User: The target is a plasmid stabilization system protein from Alteromonadales.

Target sequence: MTTIEYSIKVTPVFKLCLKKLDAFLIRKFNHNVANEAKRAIKSKVKSQLSGNPYSAPHSDRLLELGLTEYRQLLVDSHNVVLYRVEESTKTVILLLVFDSRQDLKKLLFEVNLLV

Starting minibinder: NLRRRLKRIAARIFVRSLRKNEALFRRKQKKKNSSDFDDDDDESEEERKLVEIIASALQFAAYYILFQ

Backbone model:
Amino acid sequence: MTTIEYSIKVTPVFKLCLKKLDAFLIRKFNHNVANEAKRAIKSKVKSQLSGNPYSAPHSDRLLELGLTEYRQLLVDSHNVVLYRVEESTKTVILLLVFDSRQDLKKLLFEVNLLV
Amino acid sequence: NLRRRLKRIAARIFVRSLRKNEALFRRKQKKKNSSDFDDDDDESEEERKLVEIIASALQFAAYYILFQ
Repeated sequence: MTTIEYSIKVTPVFKLCLKKLDAFLIRKFNHNVANEAKRAIKSKVKSQLSGNPYSAPHSDRLLELGLTEYRQLLVDSHNVVLYRVEESTKTVILLLVFDSRQDLKKLLFEVNLLV
Repeated sequence: NLRRRLKRIAARIFVRSLRKNEALFRRKQKKKNSSDFDDDDDESEEERKLVEIIASALQFAAYYILFQ
């Protein structure tokens, strides 16, 4: 009997975060870097999470906060995908993506502007 | 100490933002099941601004928690 693959679903925040990442990489580098990062993210999510969404670890830091549902997928040395697994529906829910090179000071400034 | 206080603030923002994102996700699932709408084409300006706020807050909190 073949084990069914998990569905991959994206949240509104994930979609926006991917658009923001694309814009960030184009501005800081170029279109080729941005396109490669997007391809790598989509490919890694599909290749690893569709078959075994439990293969990526929890974050120790999130576990310390009691947030036991969330796992992090390291796509490459820079890009992190945060997700959770909904086992009842065999679905992987993509919550957030970001590049560790993104400017923390700029992110904090954006939060302050949004009040 | 300040570092511990900031970590607690980041955790609160993280949880609240995840809950809001999940609520929007569930609402869009119901809407998608009812029609052939494209989410991006049907998204109101108010909804877009809300997603922007949630995304910015979540990115900041996640970055602080995961890389601090």

Advisor: All structures and binding outcomes here are computational predictions, and none has been measured.

User: Do the binder swaps Gln29→Arg, Phe37→Leu and Val51→Ala give better affinity than the starting design has?

Advisor: No, poorer predicted affinity, so the start remains the working design. Val51, on binder helix 3, rests against target Pro12, Val13 and Leu16, which alanine hardly reaches. That loss may outweigh Arg29's new salt bridge to target Glu86. Position 37 makes no lasting contact either way.

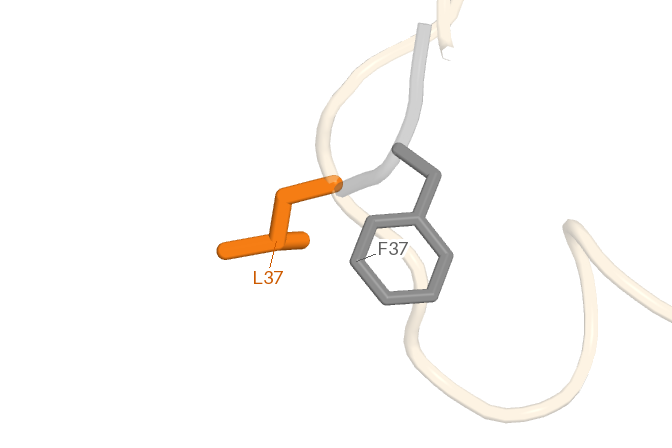
Phe37→Leu is overlaid with the old side chain gray and the new orange, while target residues, otherwise blue, are too distant to appear. Only one of the repeated predictions is pictured each time, with dashes for its possible hydrogen bonds; only those that persist from model to model count as bonds in the text.

User: Tell me what Glu22→Met, Glu52→Met and Ala57→Trp do to affinity.

Advisor: They lower predicted affinity sharply. The glutamates formed salt bridges with target Arg84 and Lys20, respectively, which methionine cannot do. The variant cannot be placed reliably on the target, so its contacts are unknown.

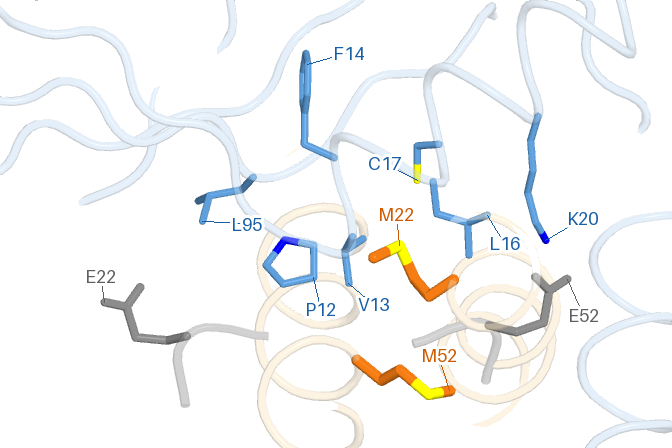
Glu22→Met and Glu52→Met are superimposed on the earlier pose, near target Leu16, Lys20 and Leu95.

User: Do Lys7→Leu, Asn21→Thr and Glu52→Tyr weaken the interaction?

Advisor: Yes, the modelled interaction is much weaker. Salt bridges from Lys7 to target Glu64 and from Glu52 to target Lys20 disappear. Thr21 still touches target Thr11 and Val13, without asparagine's hydrogen bonds. No single swap can be blamed.

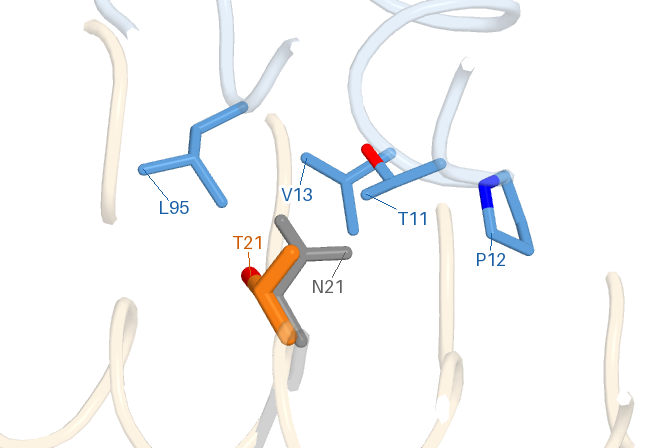
Asn21→Thr is shown with target Thr11, Pro12 and Val13.

User: Would Arg26→Gln, Phe60→Met and Leu66→Phe be a step backward?

Advisor: No, the prediction is more like standing still, and the swaps are not kept. Leu66 touched only target Phe98, whereas phenylalanine also reaches Ser59, Leu62 and Leu82. Met60 trades target Leu108 for Leu107, and Gln26 gives up a salt bridge to target Glu86. Gains and losses may cancel.

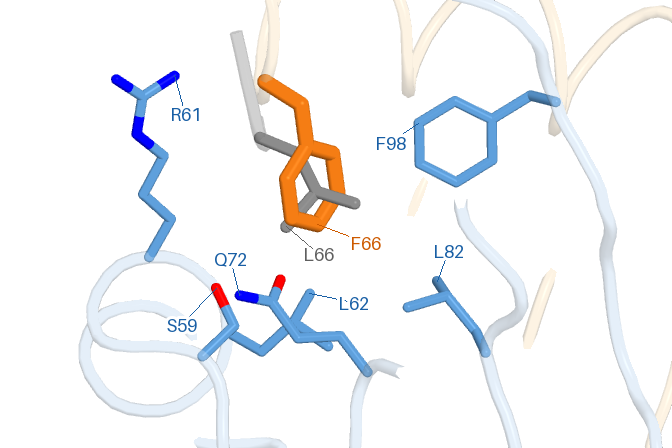
Leu66→Phe appears among target Ser59, Leu62, Leu82 and Phe98.

User: Do Ile53→Trp, Ala55→Phe and Leu58→Tyr compromise recognition of the target?

Advisor: Yes, predicted recognition suffers. Ala55 sat against target Val13 and Leu16. Phenylalanine extends to target Cys17 and Lys20, and binder Gln59 and Ser56 lose their contacts there, suggesting crowding. Tyr58 stays on target Leu96, and position 53 remains unengaged.

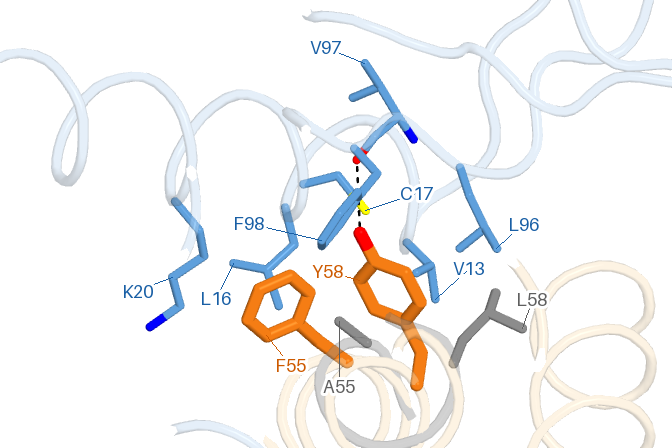
Ala55→Phe and Leu58→Tyr are shown with target Leu16, Cys17, Lys20 and Leu96.

User: Do Gln29→Arg, Tyr63→His and Phe67→Val improve on the working design's affinity?

Advisor: No, computed affinity is about equal, so the working design stands. His63 keeps tyrosine's contact with target Leu104 and adds hydrogen bonds to the target backbone at Ser100 and Gln102. Arg29 pairs with target Glu86. The smaller Val67 still meets target Phe98 and Ser100 but may cover them less well.

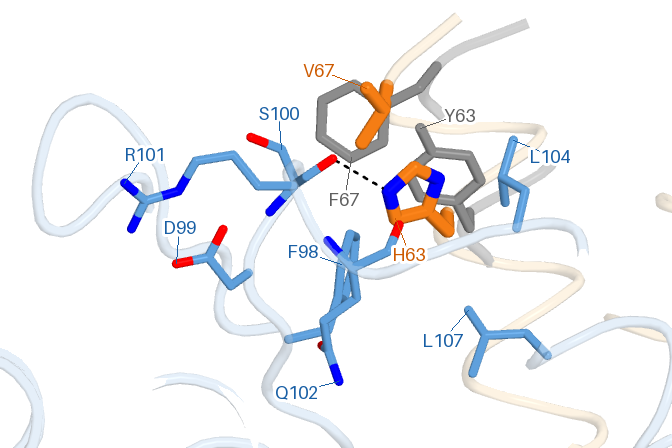
Tyr63→His and Phe67→Val appear beside target Phe98, Ser100, Gln102 and Leu104.

User: What do Asn21→Ile, Arg26→Asn and Leu66→Ile do to affinity?

Advisor: They are predicted to lower it greatly. Ile21 loses asparagine's hydrogen bonds and touches only target Val13, Asn26 drops the salt bridge to target Glu86, and Ile66 stays against target Phe98. These changes do not clearly explain so large a fall.

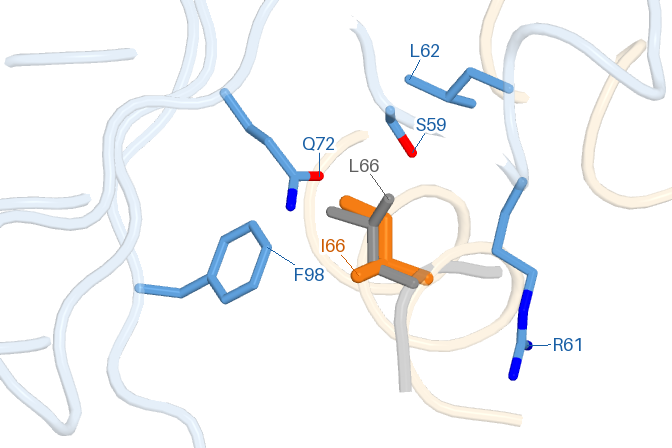
Leu66→Ile is shown with target Arg61, Leu62 and Phe98.

User: Do Phe25→Tyr, Arg26→Glu and Phe67→Asn loosen the interaction?

Advisor: Yes, it weakens in the model. Tyr25 keeps target Lys9, Thr11 and Ile93 but loses Val10. Glu26 cannot pair with target Glu86 as arginine did, and polar Asn67 gives up the aromatic contact with target Phe98.

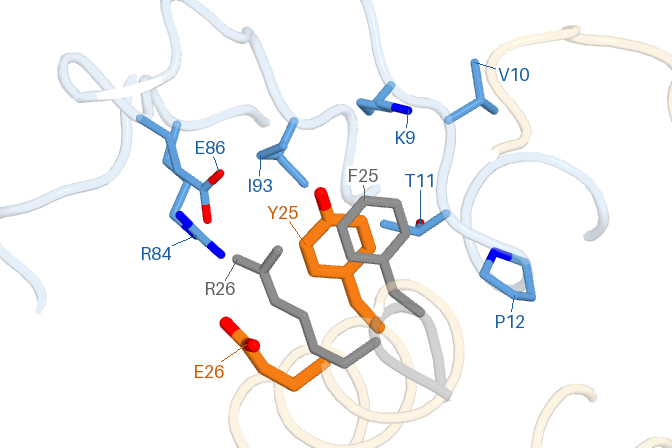
Phe25→Tyr and Arg26→Glu appear with target Lys9, Arg84, Glu86 and Ile93.

User: Would Glu22→Phe, Ala57→Lys and Leu66→Ala set the binder back?

Advisor: Yes, predicted binding worsens. Phe22 lies against target Arg84 and Ile93 but cannot replace glutamate's salt bridge. Ala66 hydrogen-bonds through its backbone to target Arg61 yet no longer reaches Phe98. Lys57 finds no steady partner.

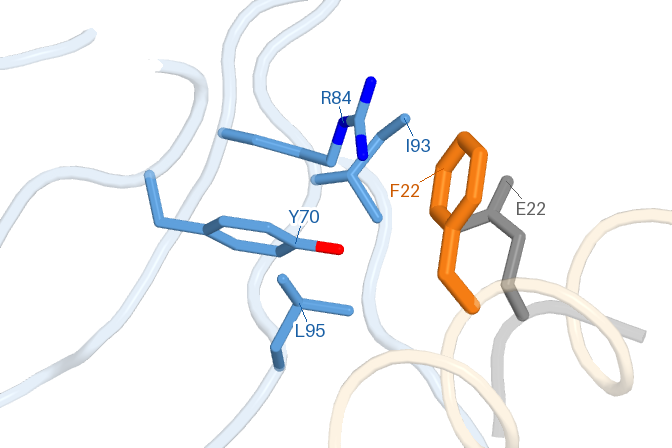
Glu22→Phe is shown among target Tyr70, Arg84, Ile93 and Leu95.

User: Is recognition compromised by Ala55→Val, Ile65→Glu and Leu66→Tyr?

Advisor: Yes, severely, according to the prediction. Glu65 gains a salt bridge to target Arg61 but loses isoleucine's hydrophobic contact with target Leu65. Tyr66 adds a hydrogen bond to target Ser59, and Val55 reaches target Cys17 and Lys20. Meanwhile binder Phe14 and Leu18 lose target Leu82 and Leu95, so the additions may disturb helix 1.

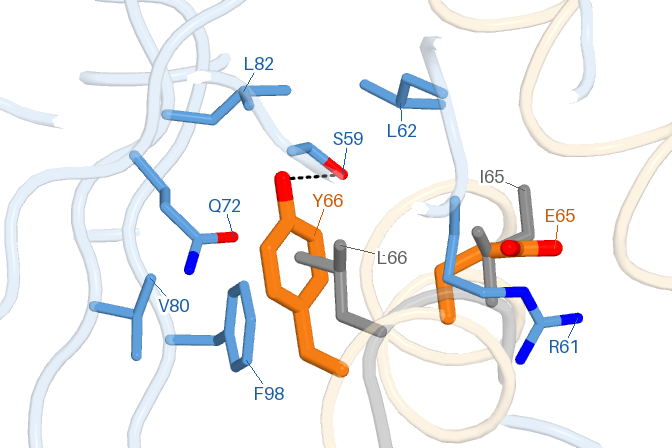
Leu66→Tyr and Ile65→Glu appear with target Ser59, Arg61, Gln72 and Phe98.

User: Do Glu22→Lys, Val51→Leu and Ile65→Gln give better affinity?

Advisor: No, far poorer predicted affinity, with no trustworthy pose to inspect. Lys22 puts a positive charge where glutamate paired with target Arg84, so repulsion is plausible. The other swaps alter side chains that sat on target Val13 and Leu65, and could also contribute.

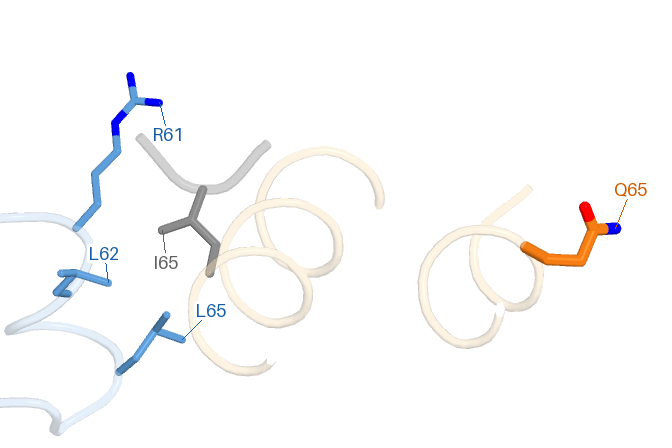
Ile65→Gln is superimposed on the earlier pose, beside target Arg61, Leu62 and Leu65.

User: Tell me how Val51→Met, Ala55→Ile and Leu66→Trp affect affinity.

Advisor: They lower computed affinity. Met51 keeps valine's partners, Ile55 adds target Cys17 and Lys20, and Trp66 spreads from target Phe98 onto Arg61, Leu62 and Leu82. However, binder Ala11 and Asn21 lose target Leu65 and Thr11. Extra bulk on helix 3 may shift helix 1.

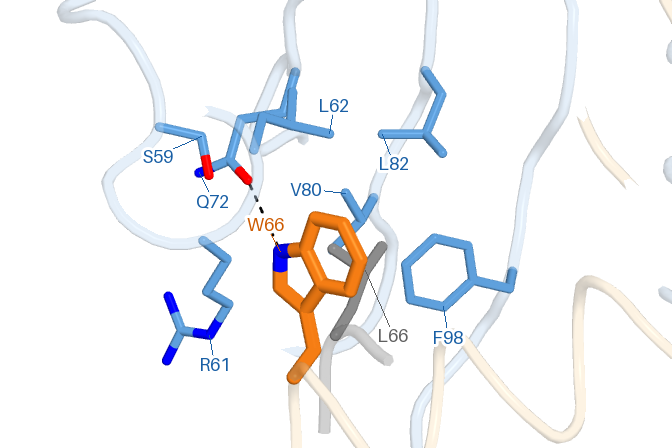
Leu66→Trp is shown among target Arg61, Leu62, Gln72, Leu82 and Phe98.

User: Do Asn21→Thr, Ile54→Met and Ala57→Phe weaken the interaction?

Advisor: Yes, it is expected to weaken greatly. Thr21 touches target Val13 without asparagine's hydrogen bonds, while Met54 and binder Ala55 draw away from that valine. Phe57 gains packing against target Val111 and Val115, apparently too little to compensate.

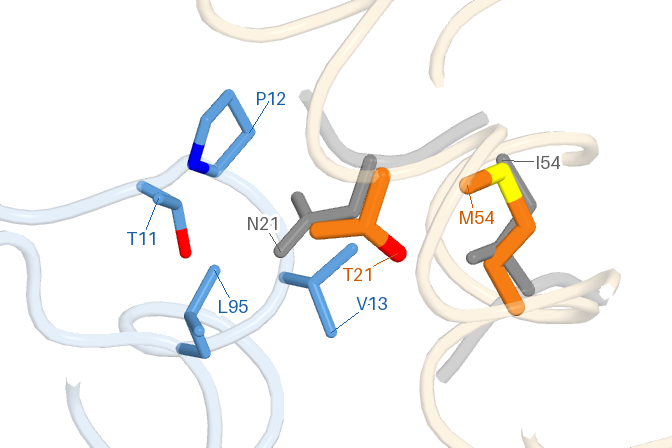
Asn21→Thr and Ile54→Met appear with target Thr11, Pro12 and Val13.

User: Would Lys7→Arg, Lys28→Val and Leu58→Tyr be a step backward?

Advisor: Yes, predicted binding is far worse. Arg7 keeps the charge but not the salt bridge to target Glu64, and Val28 only grazes target Pro12, where lysine rested. Tyr58 extends beyond target Leu96 to Val13 and Leu82, hydrophobic surroundings that may suit its hydroxyl poorly.

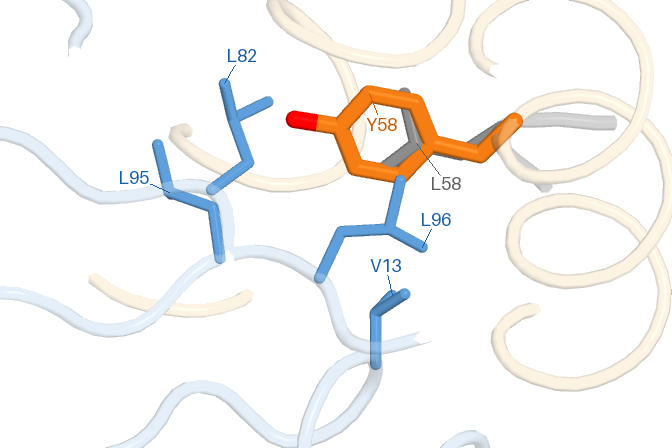
Leu58→Tyr is shown with target Val13, Leu82, Leu95 and Leu96.

User: Do Val51→Glu, Glu52→Phe and Leu66→Ser compromise recognition?

Advisor: Yes, modelled recognition declines. Charged Glu51 largely leaves valine's hydrophobic patch of target Pro12, Val13 and Leu16. Phe52 touches target Lys20 and Glu110 but forfeits the salt bridge, while Ser66 still meets target Phe98.

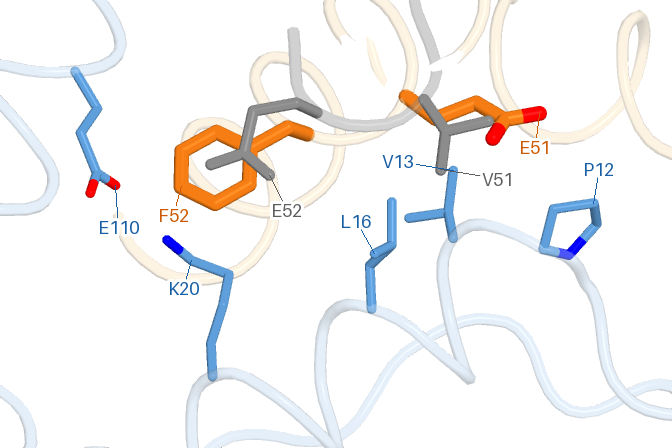
Glu52→Phe and Val51→Glu appear beside target Val13, Leu16, Lys20 and Glu110.

User: Do Asn21→Ala, Tyr63→His and Leu66→Phe give better affinity than the working design has?

Advisor: Yes, better predicted affinity, and this variant becomes the working design. His63 hydrogen-bonds to the target backbone at Ser100 and Gln102, and Phe66 adds target Ser59, Leu62 and Leu82 to Phe98. Ala21 touches only target Val13, so asparagine's hydrogen bonds appear dispensable. His63 and Phe66 each occurred in a variant that made little difference, so the combination may matter.

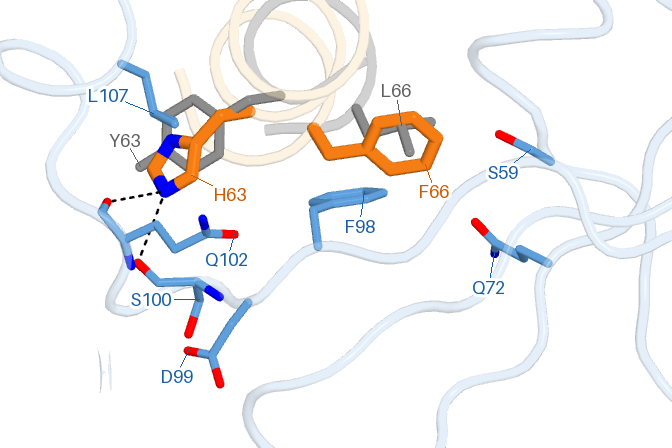
Tyr63→His and Leu66→Phe are shown with target Ser59, Phe98, Ser100 and Gln102.

User: Tell me what Gln29→Arg, Phe60→Tyr and Ile65→Leu do to that design's affinity.

Advisor: They raise predicted affinity and are kept. Tyr60 retains packing against target Leu104 and Leu108 and adds hydrogen bonds to the target backbone at Lys106 and Leu108, presumably through its hydroxyl. Arg29 bridges to target Glu86, which binder Arg26 no longer held, perhaps making this swap more useful than before. Leu65 keeps its backbone hydrogen bond to target Arg61 but loses the packing there. No swap's contribution is isolated.

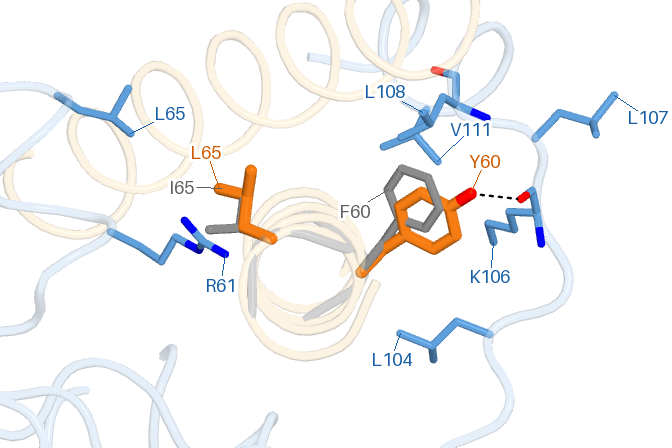
Phe60→Tyr and Ile65→Leu appear with target Arg61, Leu104, Lys106 and Leu108.

User: Which design is best overall?

Advisor: The one carrying Asn21→Ala, Gln29→Arg, Phe60→Tyr, Tyr63→His, Ile65→Leu and Leu66→Phe. It is predicted to bind far better than the start, with a confidently modelled interface.

Final sequence: NLRRRLKRIAARIFVRSLRKAEALFRRKRKKKNSSDFDDDDDESEEERKLVEIIASALQYAAHYLFFQ

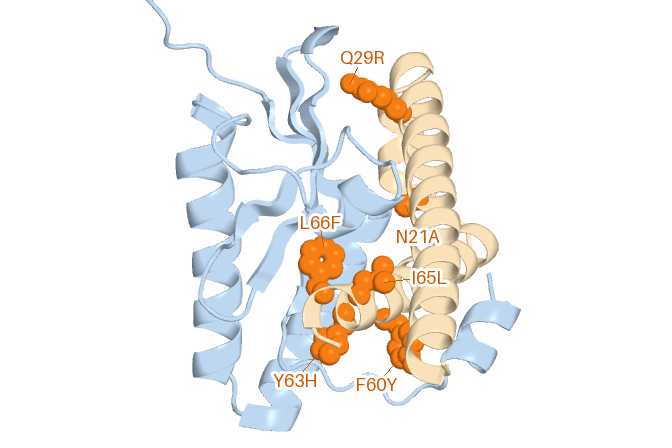
The final complex has the target pale blue, the binder pale orange and the swapped side chains as orange spheres.

User: What does this target want from a binder?

Advisor: The predictions favor hydrophobic packing from helices 1 and 3, though grouped swaps make each preference an inference. Binder Phe14, Leu18, Phe25 and Leu58 cover target Leu82, Leu95, Ile93 and Leu96. Modest side chains, Ala21, Val51 and Ala55, suit the target's Val13 and Leu16 patch, while Phe66 and Phe67 meet target Phe98.

Around that core, they favor acids at binder positions 22 and 52 for target Arg84 and Lys20, arginine at 29 for target Glu86, and rings at 60 and 63 that hydrogen-bond to the target backbone.

They disfavor variants that remove those acids, replace Lys7 or Val51, enlarge Ala55 or Leu58, or put β-branched threonine or isoleucine at 21. Extra contacts alone do not ensure better predicted binding, especially when existing packing is lost.